Substitutions in a minibinder against a TIGR04076 family protein

The target is a TIGR04076 family protein from the TACK group of archaea, possibly a single domain of it. The site combines a largely hydrophobic helical surface with a short strand and neighboring loops. The binder has 81 residues and faces this site mainly with its second and third helices. All structures and binding effects described here are computed, and none has been measured.

Target sequence: MTSNINNVKKFKIIIEAIEIRGKCPVYNVGDKITIIMPELVLTETNKVCIHAFIAMQTFIQALARGFSARTLGIGDRDNEGYVQCPDPGPPYTKGGTVIFRIKRIPLEKSEKSILKGA

Starting binder sequence: RRSLIRRMLRLARRLARKFRGNESFYRQMERAIDAIEDAFDDADDDDDDDEEDDILFLLFNMVNDFRYLASIFNIRRRFRR

A model of the two together, with the target as the first chain:
Amino acid sequence: MTSNINNVKKFKIIIEAIEIRGKCPVYNVGDKITIIMPELVLTETNKVCIHAFIAMQTFIQALARGFSARTLGIGDRDNEGYVQCPDPGPPYTKGGTVIFRIKRIPLEKSEKSILKGA
Amino acid sequence: RRSLIRRMLRLARRLARKFRGNESFYRQMERAIDAIEDAFDDADDDDDDDEEDDILFLLFNMVNDFRYLASIFNIRRRFRR
């Protein structure tokens, strides 16, 4: 029942909009989404586009479970990668394509709860 | 369980193909599927039941997410087949 939680490492995941192609009604460059699984940390989050968030969920979950960004094919580093939103932008939509940088930052002391759960 | 994981991988790839008209996003989806499949292939000994559970969890969520995104973006016509 708690076995799935034992595989989740304690990371802060920071997703930042770093480039916008076209016009995005939600994001400006520099806007962030901050996650400490399972919490979306609202005080460190600017805006969340539902569609972009759902498109990134697999990467968020995989990074939290030990996959590296390099293995996931989204970057050349273990703790930093790049993903795009699913909006193809003009001429197909009136919106735009946002490129996000996803970083994971290890959190100290999370291992104590995992050890006790073992 | 392993046959379920392979069926989920095939479903995820079928759903990803709905995004071929958005080539860079499609490649992004495909690379994620490839990474999970590689992890599954590496976790084929019996002692890796917890890893197979993680793989199944990721695939289940991925398939649901891809299905949702395909419905929202209504790629009625594929940009290219």

Each mutant is made from the parent, meaning the best design so far, and is compared with it. Substitutions are always in the binder.

S24G+M29Y+D65R ranks far lower than the starting design. In the parent, Ser24 on helix 2 hydrogen-bonds to target Gln84, Asp65 on helix 3 hydrogen-bonds to target Gln57 and lies against Ile54, and Met29 has no persistent contact. The mutant cannot be placed reliably on the target, so the effects of removing a hydroxyl, adding a ring and reversing a charge cannot be separated.

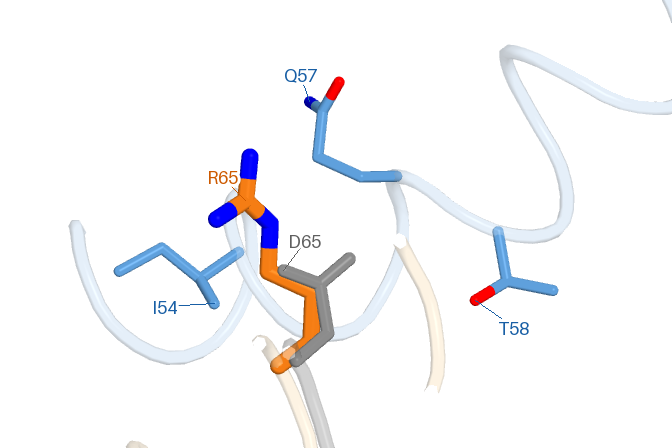
D65R beside target Ile54, Gln57 and Thr58, with the old side chain gray, the new one orange and target residues blue. Dashes in these pictures mark polar contacts in a single prediction; some don't hold up in repeat predictions, and the text doesn't count them.

F57L+L69Q+F73Y, all on helix 3, is predicted to be strongly deleterious. The parent's Phe57 rests on target Gln61 and Arg65, its Leu69 on target His51, Ile54 and Ala55, and its Phe73 on target His51, Pro86 and Asp87. No dependable binding mode emerges for the mutant. Burying a polar amide at position 69 may be costly, but no substitution is isolated.

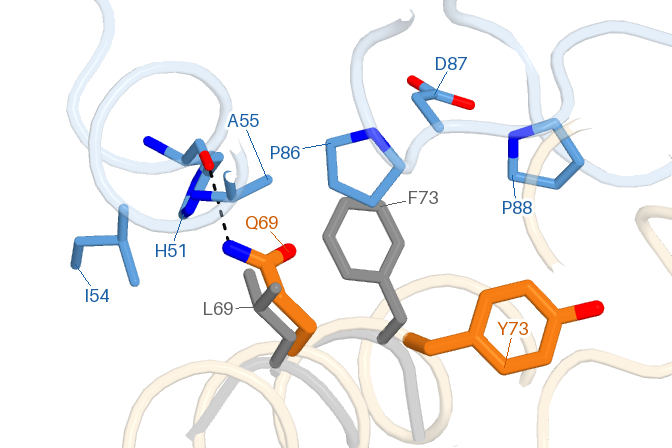
L69Q and F73Y with target His51, Ile54, Ala55 and Pro86 to Pro88.

With S24E+R31Q+F57H, predicted affinity falls sharply. The substitutions replace the serine that bonds to target Gln84, the arginine that bonds to the backbone of target Gly73, and the phenyl ring lying along target Gln61 and Arg65. The mutant's placement is too uncertain to show which change matters.

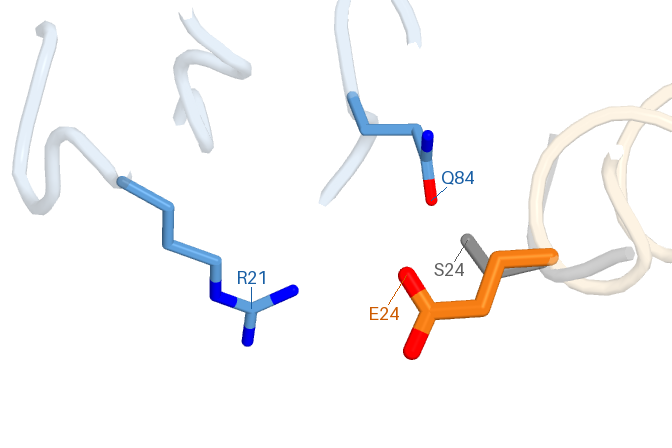
S24E laid onto the parent's pose, near target Arg21 and Gln84.

I36F outperforms the parent in silico. Ile36, on helix 2, only grazes target Thr58 and Phe67, whereas the phenylalanine settles against both and against Ala62. The larger ring probably fills a hydrophobic space that isoleucine leaves partly empty. Elsewhere, binder Asn22 gains a hydrogen bond to target Gln84, and binder Phe66 meets target Ala55. This mutant becomes the parent.

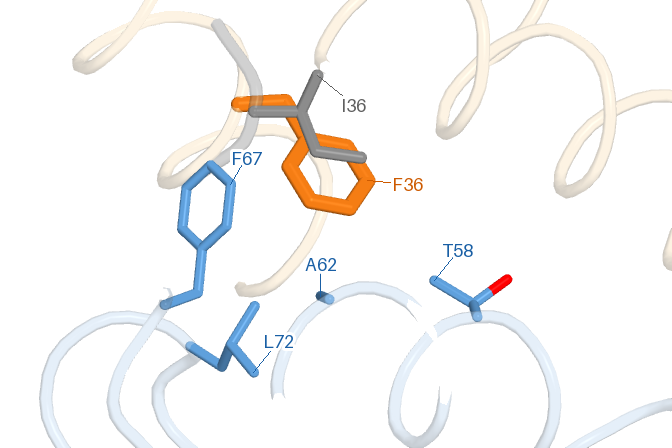
I36F among target Thr58, Ala62, Phe67 and Leu72.

R1Q+S24G+N64S ranks higher. Binder positions 1 and 64 make no lasting contact before or after. Gly24 gives up the serine's hydrogen bond to target Gln84, but the backbone of binder Phe25 now bonds to that residue, and binder Asp54 gains packing against target Arg65. Removing the side chain may let the start of helix 2 sit closer to the target, although S24G is not tested alone. All three substitutions are carried forward.

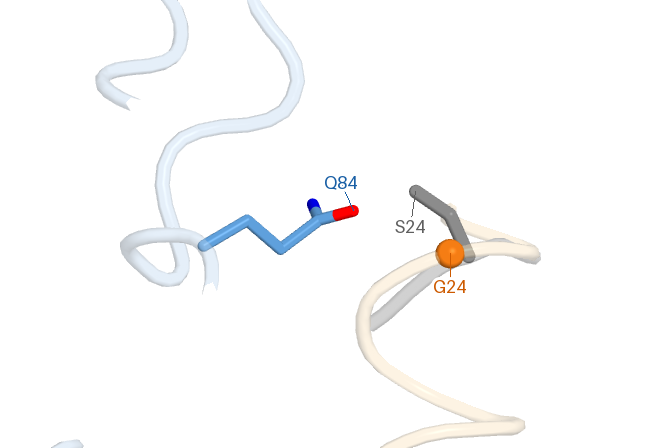
S24G next to target Gln84.

The calculation strongly disfavors A35V+F36V+D65V. Val35 still touches target Thr71 and Leu72, but Val36 no longer reaches the hydrophobic patch that the ring occupies. Val65 stays against target Ile54 and cannot hydrogen-bond to Gln57. Binder Tyr68 and Leu69 also lose packing around target His51, and new hydrogen bonds from binder Asn61 to target Thr58 evidently do not compensate. Given the I36F result, the missing ring is a likely contributor.

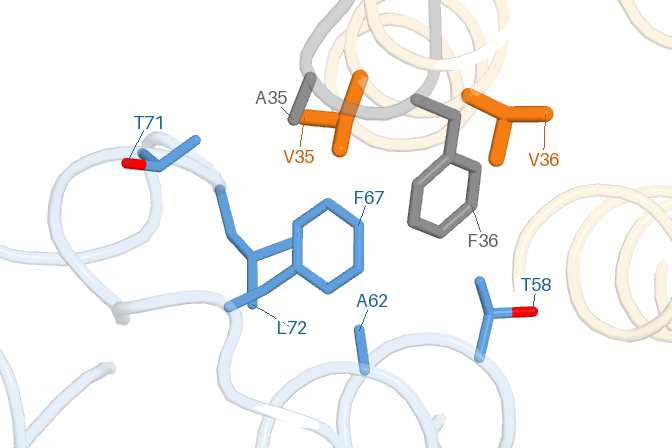
A35V and F36V with target Thr58, Ala62, Phe67, Thr71 and Leu72.

Y68F is predicted to be neutral. Tyr68, on helix 3, hydrogen-bonds to target His51 and leans on both His51 and Ile54, while phenylalanine retains only the Ile54 contact. The hydroxyl therefore seems to add little, perhaps because water can satisfy the same groups. The parent keeps tyrosine.

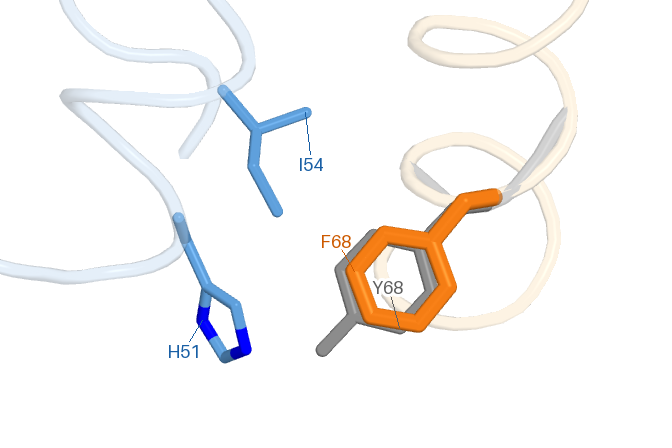
Y68F beside target His51 and Ile54.

F66Y ranks about level with the parent and is not kept. Phe66 only brushes target Ala55 and Thr58 in this parent, whereas tyrosine sits against Ala55 and hydrogen-bonds to its backbone. The new bond may just repay the cost of taking a hydroxyl out of water.

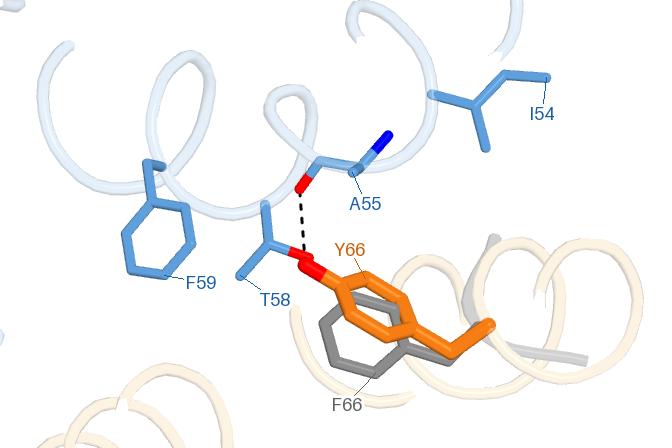
F66Y with target Ile54, Ala55, Thr58 and Phe59.

Y68R underperforms in silico. Arginine loses the contacts with target His51 and hardly reaches Ile54. Farther away, the backbone bond from binder Phe25 to target Gln84 disappears, as does the packing of binder Asp54 against target Arg65. Since phenylalanine is tolerated here, the useful feature at position 68 appears to be an aromatic ring covering target Ile54, which a flexible, charged chain replaces poorly.

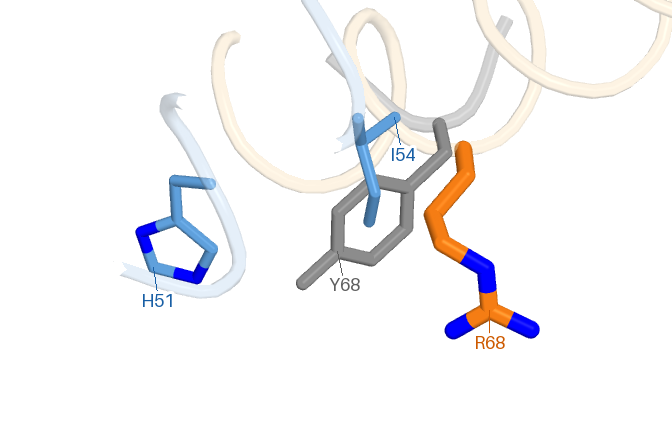
Y68R beside target His51 and Ile54.

Predicted affinity falls steeply with A35P. The parent's Ala35 lies within helix 2, its methyl group against target Thr71 and Leu72, and the mutant yields no trustworthy complex. Proline lacks the amide hydrogen that helical bonding requires, so it probably distorts the stretch that also carries binder Phe36.

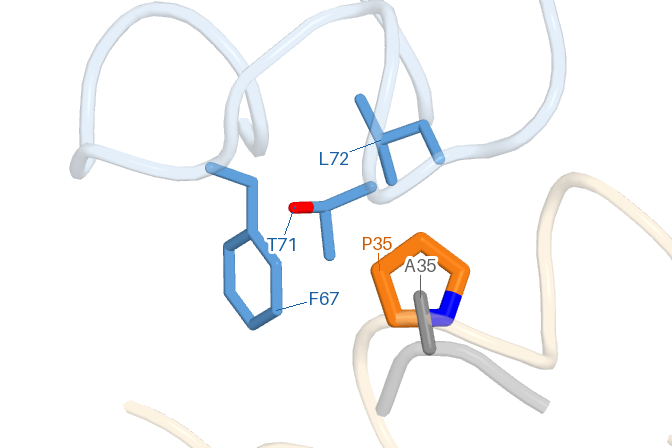
A35P laid onto the parent's pose, near target Phe67, Thr71 and Leu72.

Q28R+F66L+L69F ranks much lower. Gln28, on helix 2, lies against target Phe59 and Val83 and bonds to the backbone of Gln84. Arginine bonds instead to the backbone of target Tyr82 and touches Ile74, Tyr82 and Val83, while binder Met29 now meets target Phe59. Leu66 has no stable contact, and Phe69 keeps the leucine's partners. Binder Phe25 loses its packing with target Ala55, Gln84 and Cys85, which suggests that the longer arginine, the bulkier Phe69 or both dislodge it.

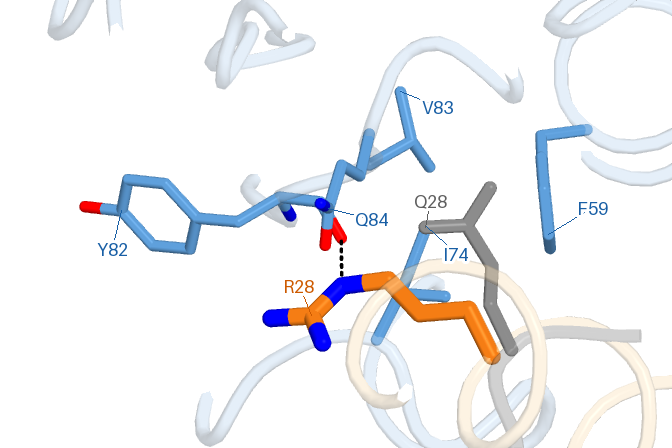
Q28R with target Phe59, Ile74, Tyr82, Val83 and Gln84.

L69T leaves predicted affinity essentially unchanged. Leu69 touches target His51, Ile54, Ala55 and Pro86, and threonine reaches only Pro86. The contacts do not explain why so much packing can be spared, but position 69 evidently tolerates a smaller, more polar residue. The parent retains leucine.

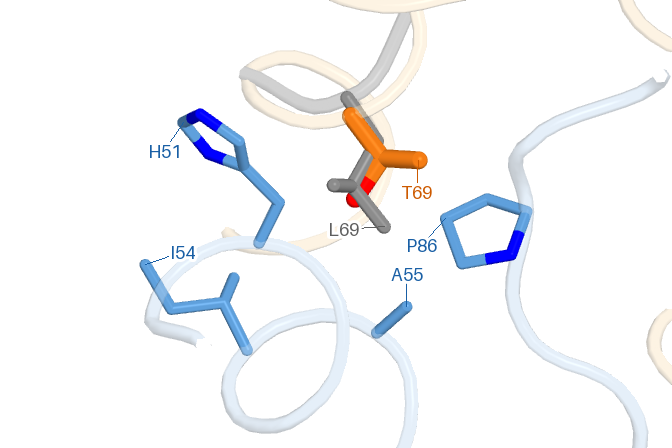
L69T among target His51, Ile54, Ala55 and Pro86.

R31H is neither favored nor disfavored by the calculation. Histidine reproduces the arginine's contact with target Gly73, including the backbone hydrogen bond, so this helix 2 position does not seem to need arginine's length or full charge. Arg31 stays in the parent.

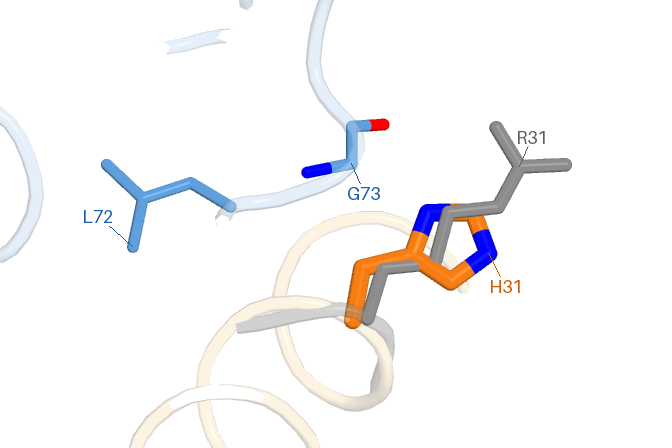
R31H next to target Leu72 and Gly73.

A35L is predicted to be highly deleterious. Leucine touches target Thr71 and Leu72 as alanine does, but binder Phe36 and Ala39 both come away from target Phe67, and binder Asp54 loses its packing with target Arg65. The extra bulk probably props helix 2 off the surface. A tight space here would also fit the earlier mutant containing A35V.

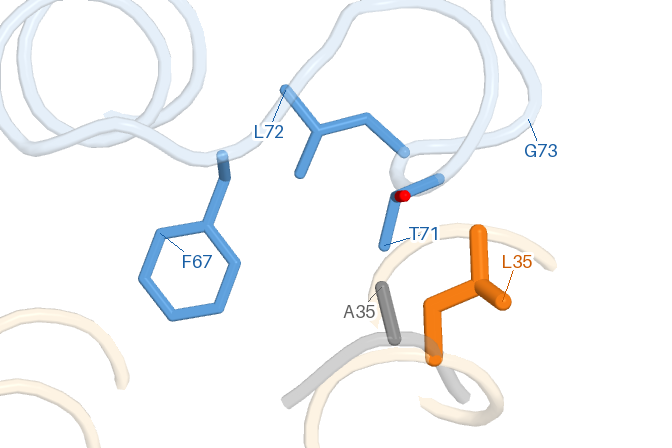
A35L with target Phe67, Thr71, Leu72 and Gly73.

With G21R+D54N+F73Y, predicted affinity rises. Loop position 21 has no regular target partner as either glycine or arginine. On helix 3, Asn54 trades the aspartate's salt bridge with target Arg65 for hydrogen bonds to that residue's side chain and backbone. Tyr73 preserves the ring's contacts with target His51, Pro86, Asp87 and Pro88 and adds a hydrogen bond to His51. Either polar change could account for the gain, and F73Y now looks an unlikely sole cause of the F57L+L69Q+F73Y result. This mutant becomes the parent.

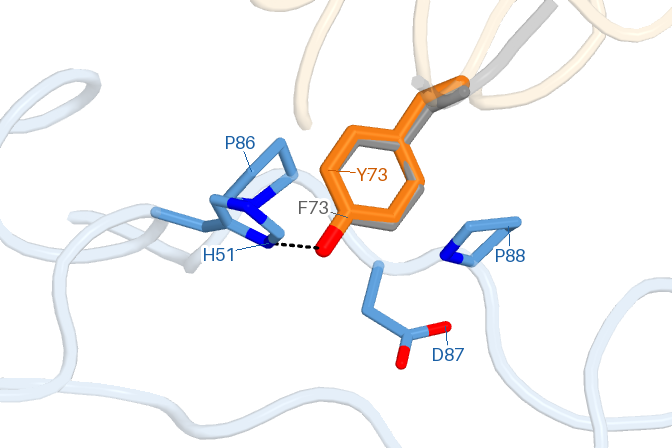
F73Y with target His51, Pro86, Asp87 and Pro88.

M29Y+D65R+L69A underperforms in silico by a wide margin. Unlike methionine, Tyr29 enters the interface, bonding to the backbone of target Ala55 and touching Thr58 and Phe59, but binder Ala32 loses its own contact with target Phe59. Arg65 lies along target Ile54 and Gln57 without the aspartate's hydrogen bond, Ala69 scarcely reaches target Pro86, and binder Tyr73 loses its bond to target His51. M29Y and D65R also occur together in the first mutant, which casts suspicion on the pair without distinguishing between them.

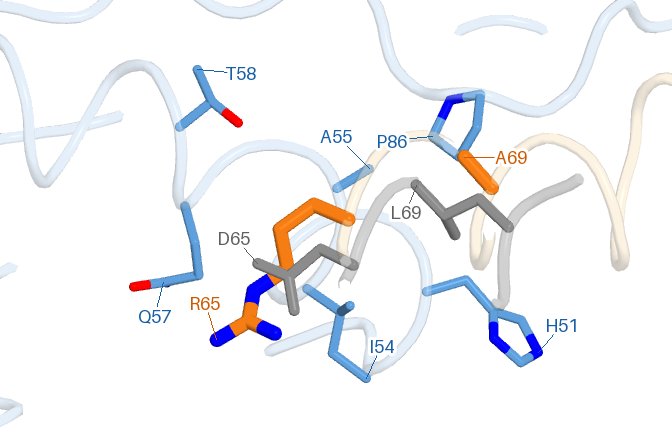
D65R and L69A with target His51, Ile54, Ala55, Gln57, Thr58 and Pro86.

The best design overall is R1Q+G21R+S24G+I36F+D54N+N64S+F73Y. It ranks far higher than the starting design, and its interface is predicted with confidence.

Final binder sequence: QRSLIRRMLRLARRLARKFRRNEGFYRQMERAIDAFEDAFDDADDDDDDDEEDNILFLLFNMVSDFRYLASIYNIRRRFRR

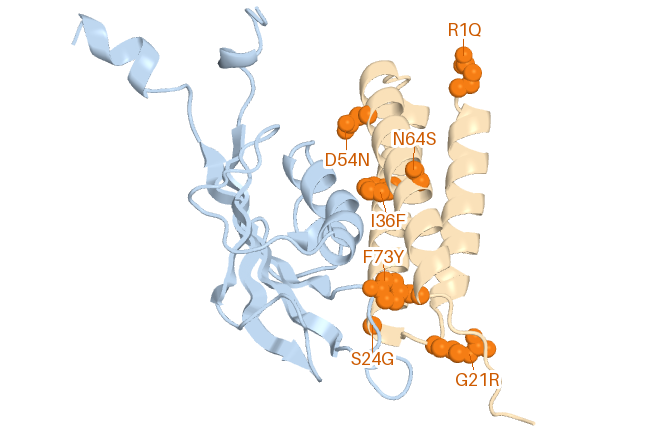
The whole final complex, with the target pale blue, the binder pale orange and the side chains that differ from the start as orange spheres.

For this target, the predictions favor a helix 2 that fits closely through a mix of aromatic and small residues. The clearest evidence is for phenylalanine at binder position 36, against target Thr58, Ala62 and Phe67, with alanine beside it at 35. In the best model, binder Ala32 and Ala39 lie against target Phe59 and Phe67 respectively, while binder Asn22, Phe25 and Gln28 hold the target segment from Val83 to Pro88. Glycine is accommodated at position 24, and either arginine or histidine supplies the hydrogen bond at 31.

On helix 3, the favored design has hydrophobic residues at 57, 58 and 62, aspartate at 65 bonding to target Gln57, and an aromatic ring at 68 over target Ile54. Asparagine at 54 and tyrosine at 73 are favored as part of a combination with G21R. Position 66 accepts phenylalanine or tyrosine, and position 69 leucine or threonine. The predictions argue directly against proline or a bulky residue at 35 and arginine at 68. On the weaker evidence of combined substitutions, they also discourage valine at 36, arginine at 28, tyrosine at 29, and arginine or valine at 65.